The binder covered a surface of helices, strands and loops on a PadR family transcriptional regulator from Halonotius. The sequence used may represent a single domain of that protein.

Target sequence: MNDLSAFQRDLLFVVVSLDDPYGLGIKSELEAYQDREINPGQLYPNLNELAERGYLDKQQQDKRTNRYVPTEKTRRELATRRQWEAERLDEQTPEAIAQ

Starting minibinder, 88 residues: GAKAARDALNDVLKAAKKSDSVREAELNVYNTLNAIYDAGGFAEIAIDEGEGEGETDSEKNIRVMNRWWKKFKKIRKKLEKRAAKKHQ

In silico complex, binder last:
């Protein structure tokens, strides 16, 4: 995960959140978050790279559509990232003062 | 082939121009682009047209796909104007 771009990290969070992660659904959710249009030429190469790196399992659903199923690697690394983010955003915790 | 990919693209854009639903037109175009991209069909179009000196096939595939998406965006603007006018 640390070698992924910010776009790729956002993309993984979107994919994990969807019940049916097809390209158009992924596009729509990411566009809503980033408040901008996302071109197919940015979307599909990044999904394919994430699949090549073992973050997604690219499954052909029919002749024209693919599903991008998150792998166990993705779920573990996103959980670790969420914990890291929470620790950075948590200004004060009782546990932190014991250090 | 390049001809088949161009024919599919022209057909889906022609259908988009006539569509009563912006969402359905966008879905159909997006699915067609995905299928052609996965087959390397945009790279085949670039090679057939003699363009893309110094680009890899992957780079040609992405660049030409974006060019066809841009054509759809012009159509989408017209569809959105037509839908807004009918709402009044």
């Amino acid at each position: 995960m640390n070698d992924l771009s910010a776009f790729q990290r956002d993309l993984l969070f979107v994919v994990v959140s969807l019940d049916d992660p097809y390209g158009l659904g992924i596009k729509s959710e990411l566009e809503a978050y980033q408040d901008r249009e996302i071109n197919p030429g940015q979307l599909y190469p990044n999904l394919n790279e994430l699949a090549e790196r073992g973050y997604l399992d690219k499954q052909q659903q029919d002749k024209r559509t693919n599903r991008y199923v998150p792998t166990e690697k993705t779920r573990r690394e996103l959980a670790t990232r969420r914990q890291w983010e929470a620790e950075r955003l948590d200004e004060q915790t009782p546990e932190a003062i014991a250090q | 082939g390049a001809k088949a990919a161009r024919d599919a693209l022209n057909d889906v854009l022609k259908a988009a121009k006539k569509s009563d639903s912006v969402r359905e037109a966008e879905l159909n175009v997006y699915n067609t682009l995905n299928a052609i991209y996965d087959a390397g069909g945009f790279a085949e179009i670039a090679i057939d047209e003699g363009e893309g000196e110094g680009e890899t096939d992957s780079e040609k595939n992405i660049r030409v796909m974006n060019r066809w998406w841009k054509k759809f965006k012009k159509i989408r603007k017209k569809l959105e104007k037509r839908a807004a006018k009918k709402h009044q």

All structures and binding effects reported here were computed, and none were measured. A script chose the changes to the binder, and each candidate was built on and compared with the baseline, the best design so far. Changes were carried forward only where stated.

### Candidate 1

Asparagine 31 was changed to aspartate and tyrosine 37 to valine, both in helix 2. Of the starting design and this candidate, the better predicted binder was the starting design. Neither could be placed reliably on the target, so contacts could not explain the difference.

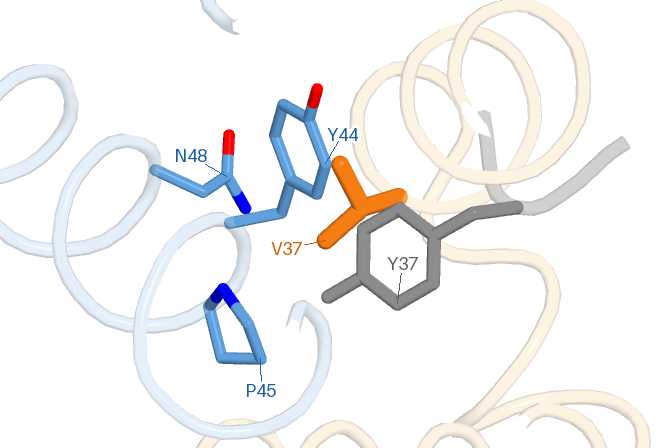
Tyrosine 37 to valine, with the old side chain in gray, the new one in orange, and target Tyr44, Pro45 and Asn48 in blue. These views use one predicted model apiece and draw its polar contacts as dashes; the text follows the consensus of the predictions, so the two can differ.

### Candidate 2

With asparagine 34 in helix 2 changed to methionine, the binder's predicted hold stayed about the same. Unlike the baseline, the candidate adopted a defined position, with Met34 against target Tyr44, Arg64, Thr65 and Asn66, but this brought no clear advantage.

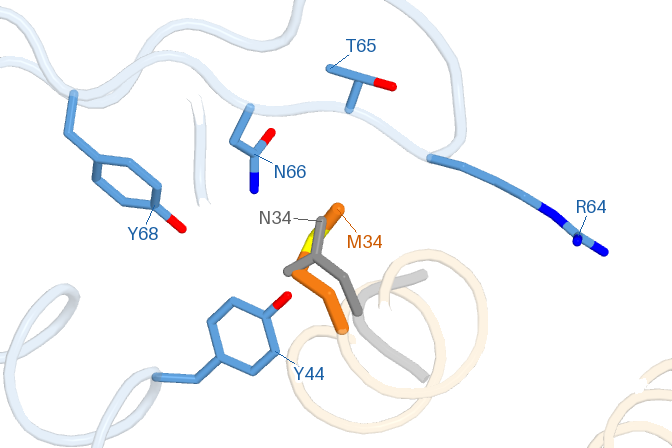
Asparagine 34 to methionine, with target Tyr44, Arg64, Thr65, Asn66 and Tyr68.

### Candidate 3

After isoleucine 62 in helix 4 was changed to valine, computed binding came out about equal to the baseline. The side chain lost one carbon, and the binding mode remained unresolved.

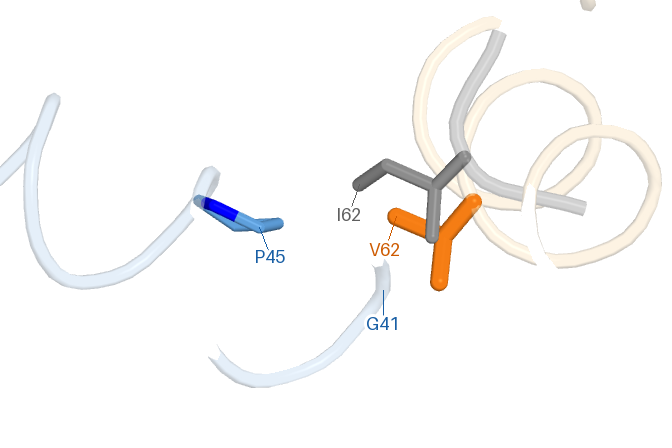
Isoleucine 62 to valine, with target Gly41 and Pro45.

### Candidate 4

Asparagine 66 in helix 4 was changed to aspartate. Of the two designs, the candidate was predicted to bind better, and it became the baseline. The previously uncertain complex was now well defined, with Asp66 hydrogen-bonded to the backbone of target Gly41. Backbone NH groups near the start of a helix are good partners for a carboxylate, which may explain the gain.

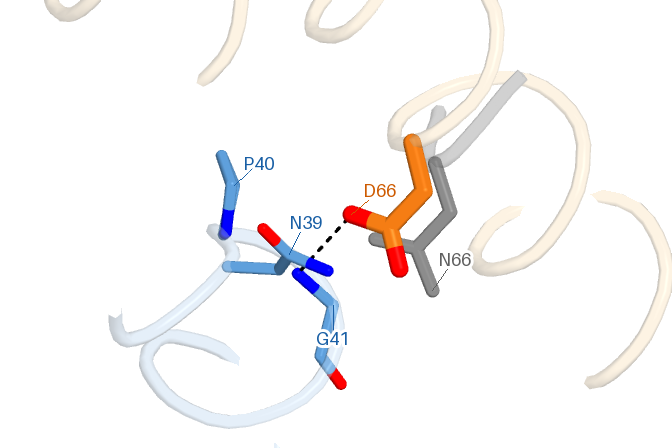
Asparagine 66 to aspartate, with target Asn39, Pro40 and Gly41.

### Candidate 5

When tyrosine 37 was changed to isoleucine, the predicted hold loosened sharply. The binder's ring had rested against target Tyr44 and Pro45, whereas the candidate had no dependable placement. A shorter, branched side chain probably could not replace the flat face that suits packing against proline and another aromatic ring.

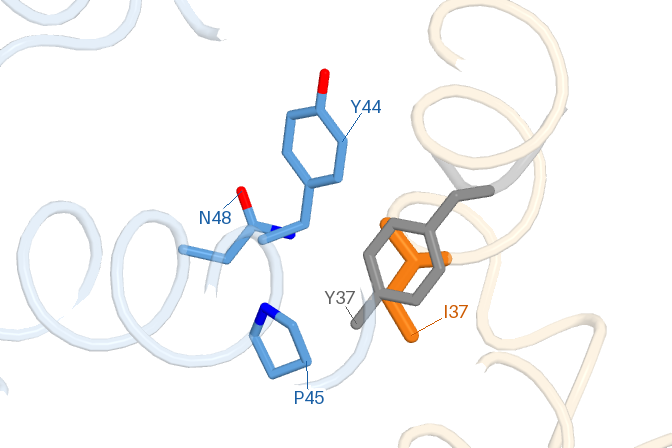
Tyrosine 37 to isoleucine, with target Tyr44, Pro45 and Asn48.

### Candidate 6

With lysine 73 in helix 4 changed to glycine, modelled binding roughly matched the baseline. Lys73 had formed a salt bridge with Glu37 in a target loop, while glycine made no persistent contact. That bridge apparently contributed little.

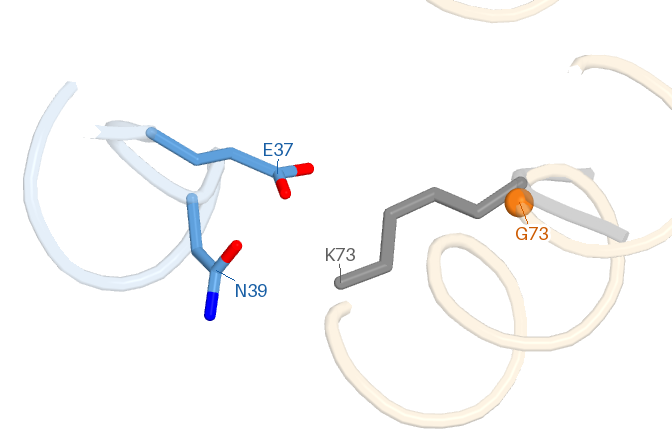
Lysine 73 to glycine, with target Glu37 and Asn39.

### Candidate 7

Asparagine 34 was changed to tryptophan and tyrosine 37 to serine. Of the pair, the baseline was by far the better predicted binder. Both original residues had touched target Tyr44, with Tyr37 also covering target Pro45, and the candidate could not be positioned reliably. Losing the tyrosine ring was a plausible cause, although the two effects were not separated.

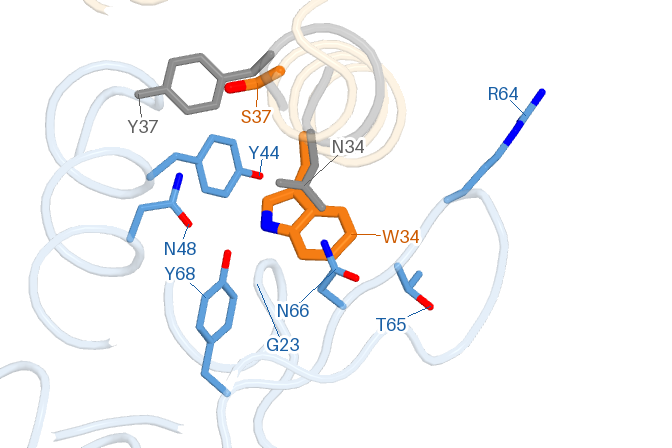
Asparagine 34 to tryptophan and tyrosine 37 to serine, with target residues including Tyr44, Asn48, Asn66 and Tyr68.

### Candidate 8

Once leucine 27 in helix 2 was changed to valine, the expected grip was essentially unaltered. Both side chains lay against target Leu24, suggesting that this hydrophobic contact tolerated a smaller residue.

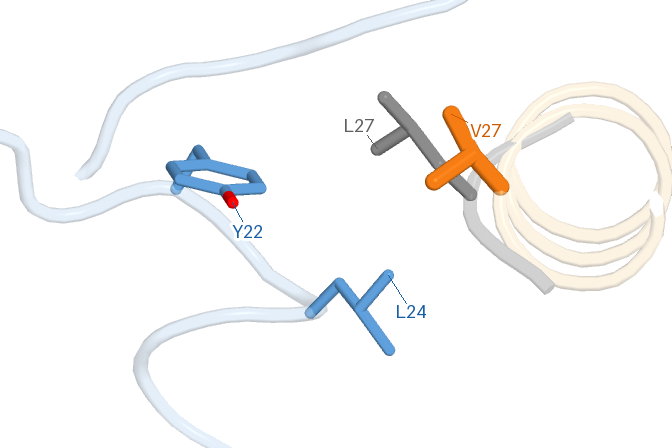
Leucine 27 to valine, with target Tyr22 and Leu24.

### Candidate 9

With lysine 73 changed to phenylalanine, predicted binding came out weaker than the baseline. The salt bridge to target Glu37 gave way to a glancing contact, and binder Tyr30 lost its packing against target Leu43. Because glycine had been tolerated, poor accommodation of this ring seemed a likelier cause than the missing charge.

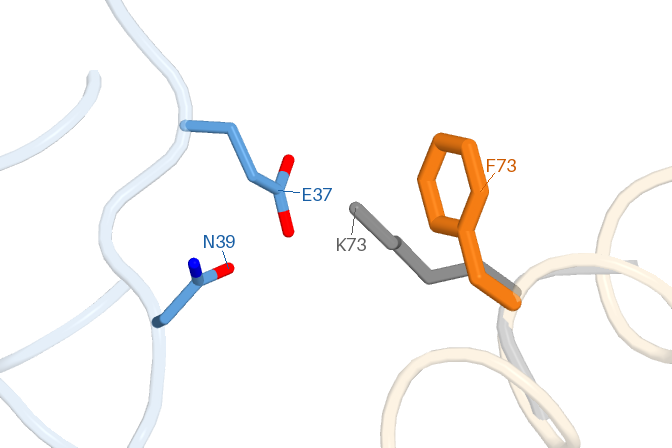
Lysine 73 to phenylalanine, with target Glu37 and Asn39.

### Candidate 10

Tyrosine 37 was changed to tryptophan. Between baseline and candidate, the binding prediction favored the baseline. Defined packing against target Tyr44 and Pro45 was replaced by an uncertain binding mode. Aromatic character alone appeared insufficient, perhaps because the larger indole fitted poorly.

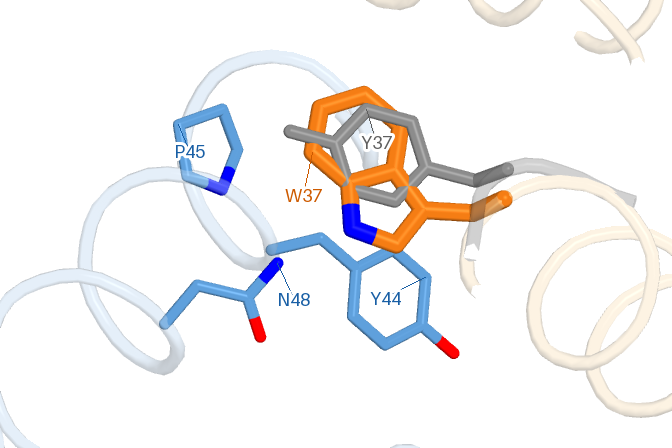
Tyrosine 37 to tryptophan, with target Tyr44, Pro45 and Asn48.

### Candidate 11

When tyrosine 37 was changed to threonine, the modelled hold became much looser. No reliable complex emerged. Small, polar threonine presumably could not span target Tyr44 and Pro45 as the ring had.

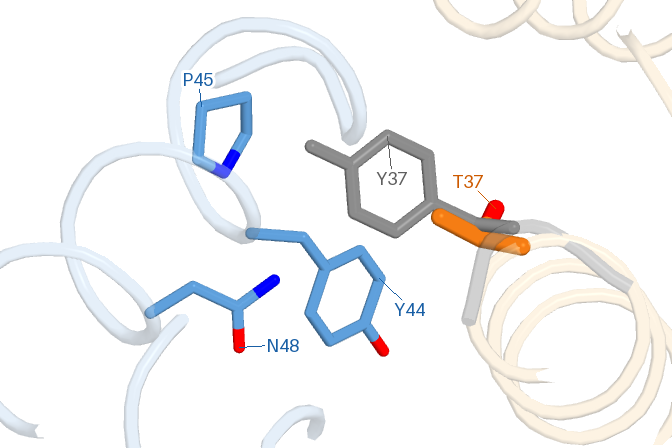
Tyrosine 37 to threonine, with target Tyr44, Pro45 and Asn48.

### Candidate 12

With asparagine 34 changed to glutamate and lysine 73 to arginine, computed binding came out far stronger, and both changes entered the baseline. Asn34 had contacted only target Tyr44. Glu34 kept that contact, packed against target Asn66, and hydrogen-bonded to target Asn66 and Tyr68. Arg73 preserved the salt bridge to target Glu37, and binder Asp38 gained a hydrogen bond to target Asn48. The longer acidic side chain plausibly helped by reaching donors on the target's strands, but neither change was tested alone.

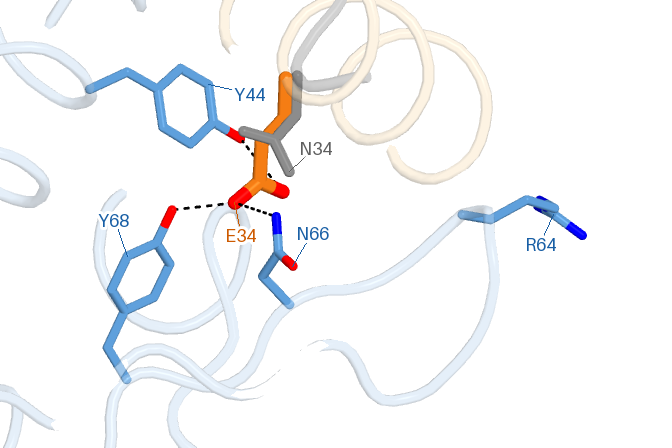
Asparagine 34 to glutamate, with target Tyr44, Arg64, Asn66 and Tyr68.

### Candidate 13

Asparagine 28 in helix 2 was changed to aspartate. Neither design was clearly the better predicted binder. Asn28 had made no lasting contact, and Asp28 only grazed target Arg64. The hydrogen bond from binder Asp38 to target Asn48 disappeared, suggesting that it was dispensable.

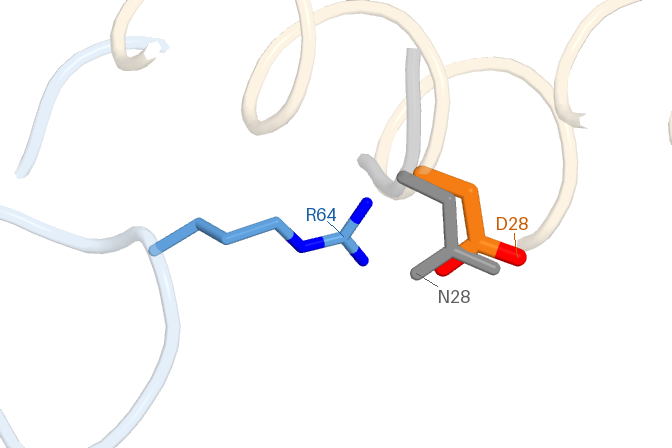
Asparagine 28 to aspartate, with target Arg64.

### Candidate 14

Once isoleucine 62 was changed to threonine and aspartate 66 to alanine, the predicted hold weakened greatly. Thr62 retained the packing against target Gly41 and Pro45, but Ala66 lost both the contact with target Asn39 and the bond to the Gly41 backbone. A new hydrogen bond from binder Tyr30 to the backbone of target Ile38 did not compensate. Loss of the aspartate was the likelier cause, though a more polar residue 62 may have contributed.

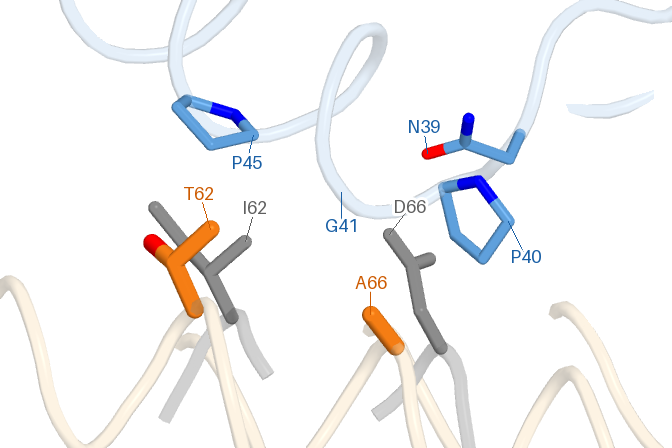
Isoleucine 62 to threonine and aspartate 66 to alanine, with target Asn39, Pro40, Gly41 and Pro45.

### Candidate 15

With tyrosine 30 in helix 2 changed to methionine, predicted binding was stronger, and the candidate became the baseline. Tyr30 had touched target Gly23, Leu24, Lys27, Pro40, Leu43 and Tyr44. Met30 kept only Leu24, Lys27 and Tyr44 of these, and its own backbone hydrogen-bonded to target Tyr44. The slimmer, flexible side chain may have let the helix seat more favorably.

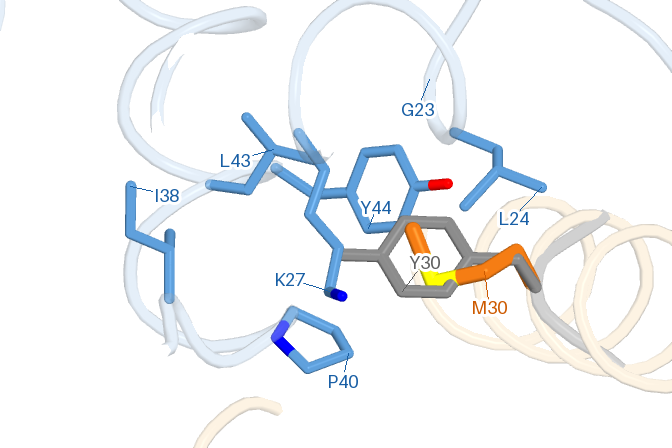
Tyrosine 30 to methionine, with target residues including Leu24, Lys27, Pro40, Leu43 and Tyr44.

### Candidate 16

Isoleucine 62 was changed to methionine and arginine 76 to alanine, both in helix 4. Of the two designs, the baseline was expected to bind better. Met62 still lay against target Gly41 and Pro45. Ala76 removed a positive charge near target Lys27, but also a salt bridge to target Glu37. Elsewhere, binder Met30 gained contact with target Pro40, and binder Asp38 lost its bond to target Asn48. The lost bridge may have outweighed the relief from repulsion, although an effect of Met62 could not be excluded.

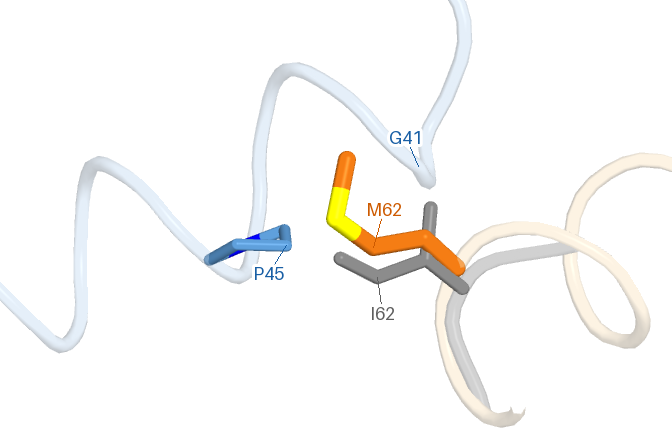
Isoleucine 62 to methionine, with target Gly41 and Pro45.

### Candidate 17

When arginine 73 was changed to tyrosine, the computed grip held roughly steady. Tyrosine preserved the packing against target Glu37 without the salt bridge, again suggesting that charge was not essential at this position.

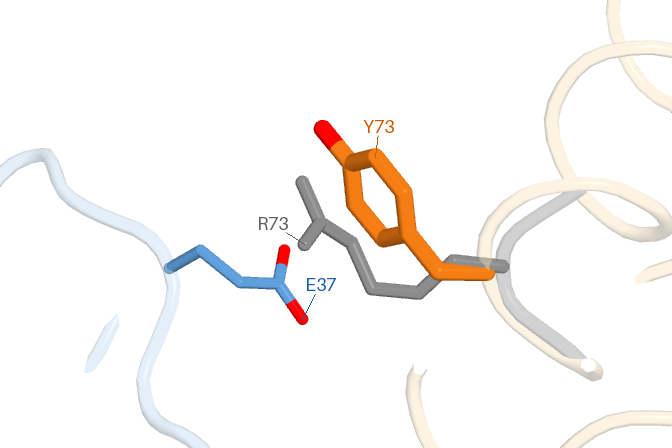
Arginine 73 to tyrosine, with target Glu37.

### Candidate 18

With asparagine 31 changed to tyrosine, predicted binding came out about level with the baseline. Asn31 had only brushed target Arg64 and Thr65, whereas Tyr31 rested against target Tyr22 and Thr65. The contacts did not explain why the added packing brought no benefit.

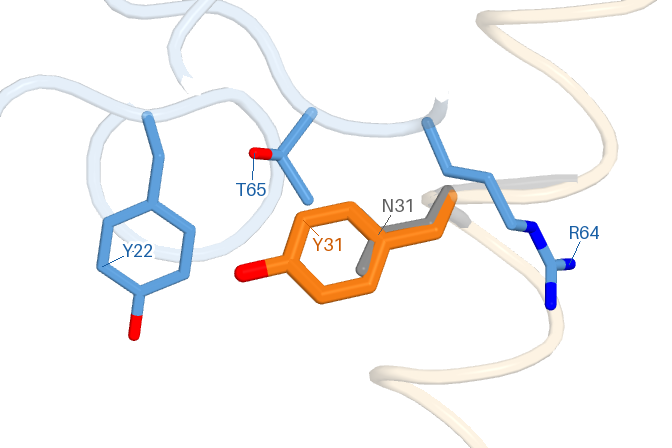
Asparagine 31 to tyrosine, with target Tyr22, Arg64 and Thr65.

### Final design and target preferences

Candidate 15 was the best design overall, carrying Met30, Glu34, Asp66 and Arg73. Its interface was modelled with confidence, and its predicted binding was far better than that of the starting design.

Final sequence: GAKAARDALNDVLKAAKKSDSVREAELNVMNTLEAIYDAGGFAEIAIDEGEGEGETDSEKNIRVMDRWWKKFRKIRKKLEKRAAKKHQ

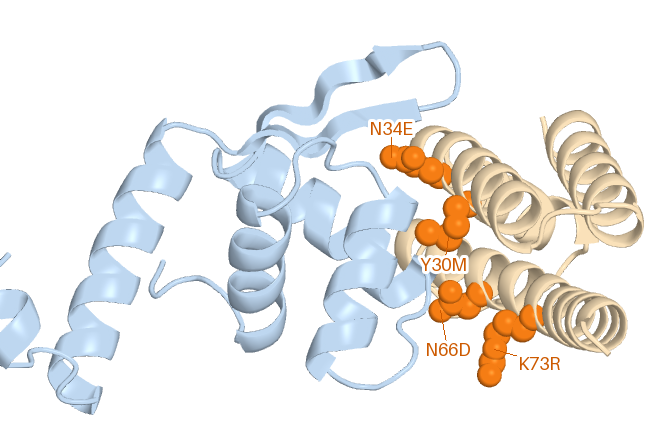
The final complex, with the target in pale blue, the binder in pale orange, and side chains that differ from the start as orange spheres.

The predictions favored nonpolar packing around target Pro40, Tyr44 and Pro45, flanked by acidic hydrogen-bond acceptors. In the binder, single changes supported tyrosine at 37 against target Tyr44 and Pro45, aspartate at 66 facing the target Gly41 backbone, and flexible methionine at 30. Glutamate at 34, reaching target Asn66 and Tyr68, was favored together with arginine at 73.

Binder Leu27, Leu33, Ile62, Met65 and Trp69 supplied further packing, while binder Glu26, Asp38 and Arg76 paired with target Lys27, Lys58 and Glu37, respectively. The individual importance of these residues was not established.

The predictions disfavored every replacement tried for binder Tyr37, especially isoleucine and threonine. They also disfavored phenylalanine at 73 and the paired changes that removed Asp66 or Arg76 along with Ile62. Single changes at binder positions 27, 28 and 31 made little difference, and additional contacts alone did not ensure better predicted binding.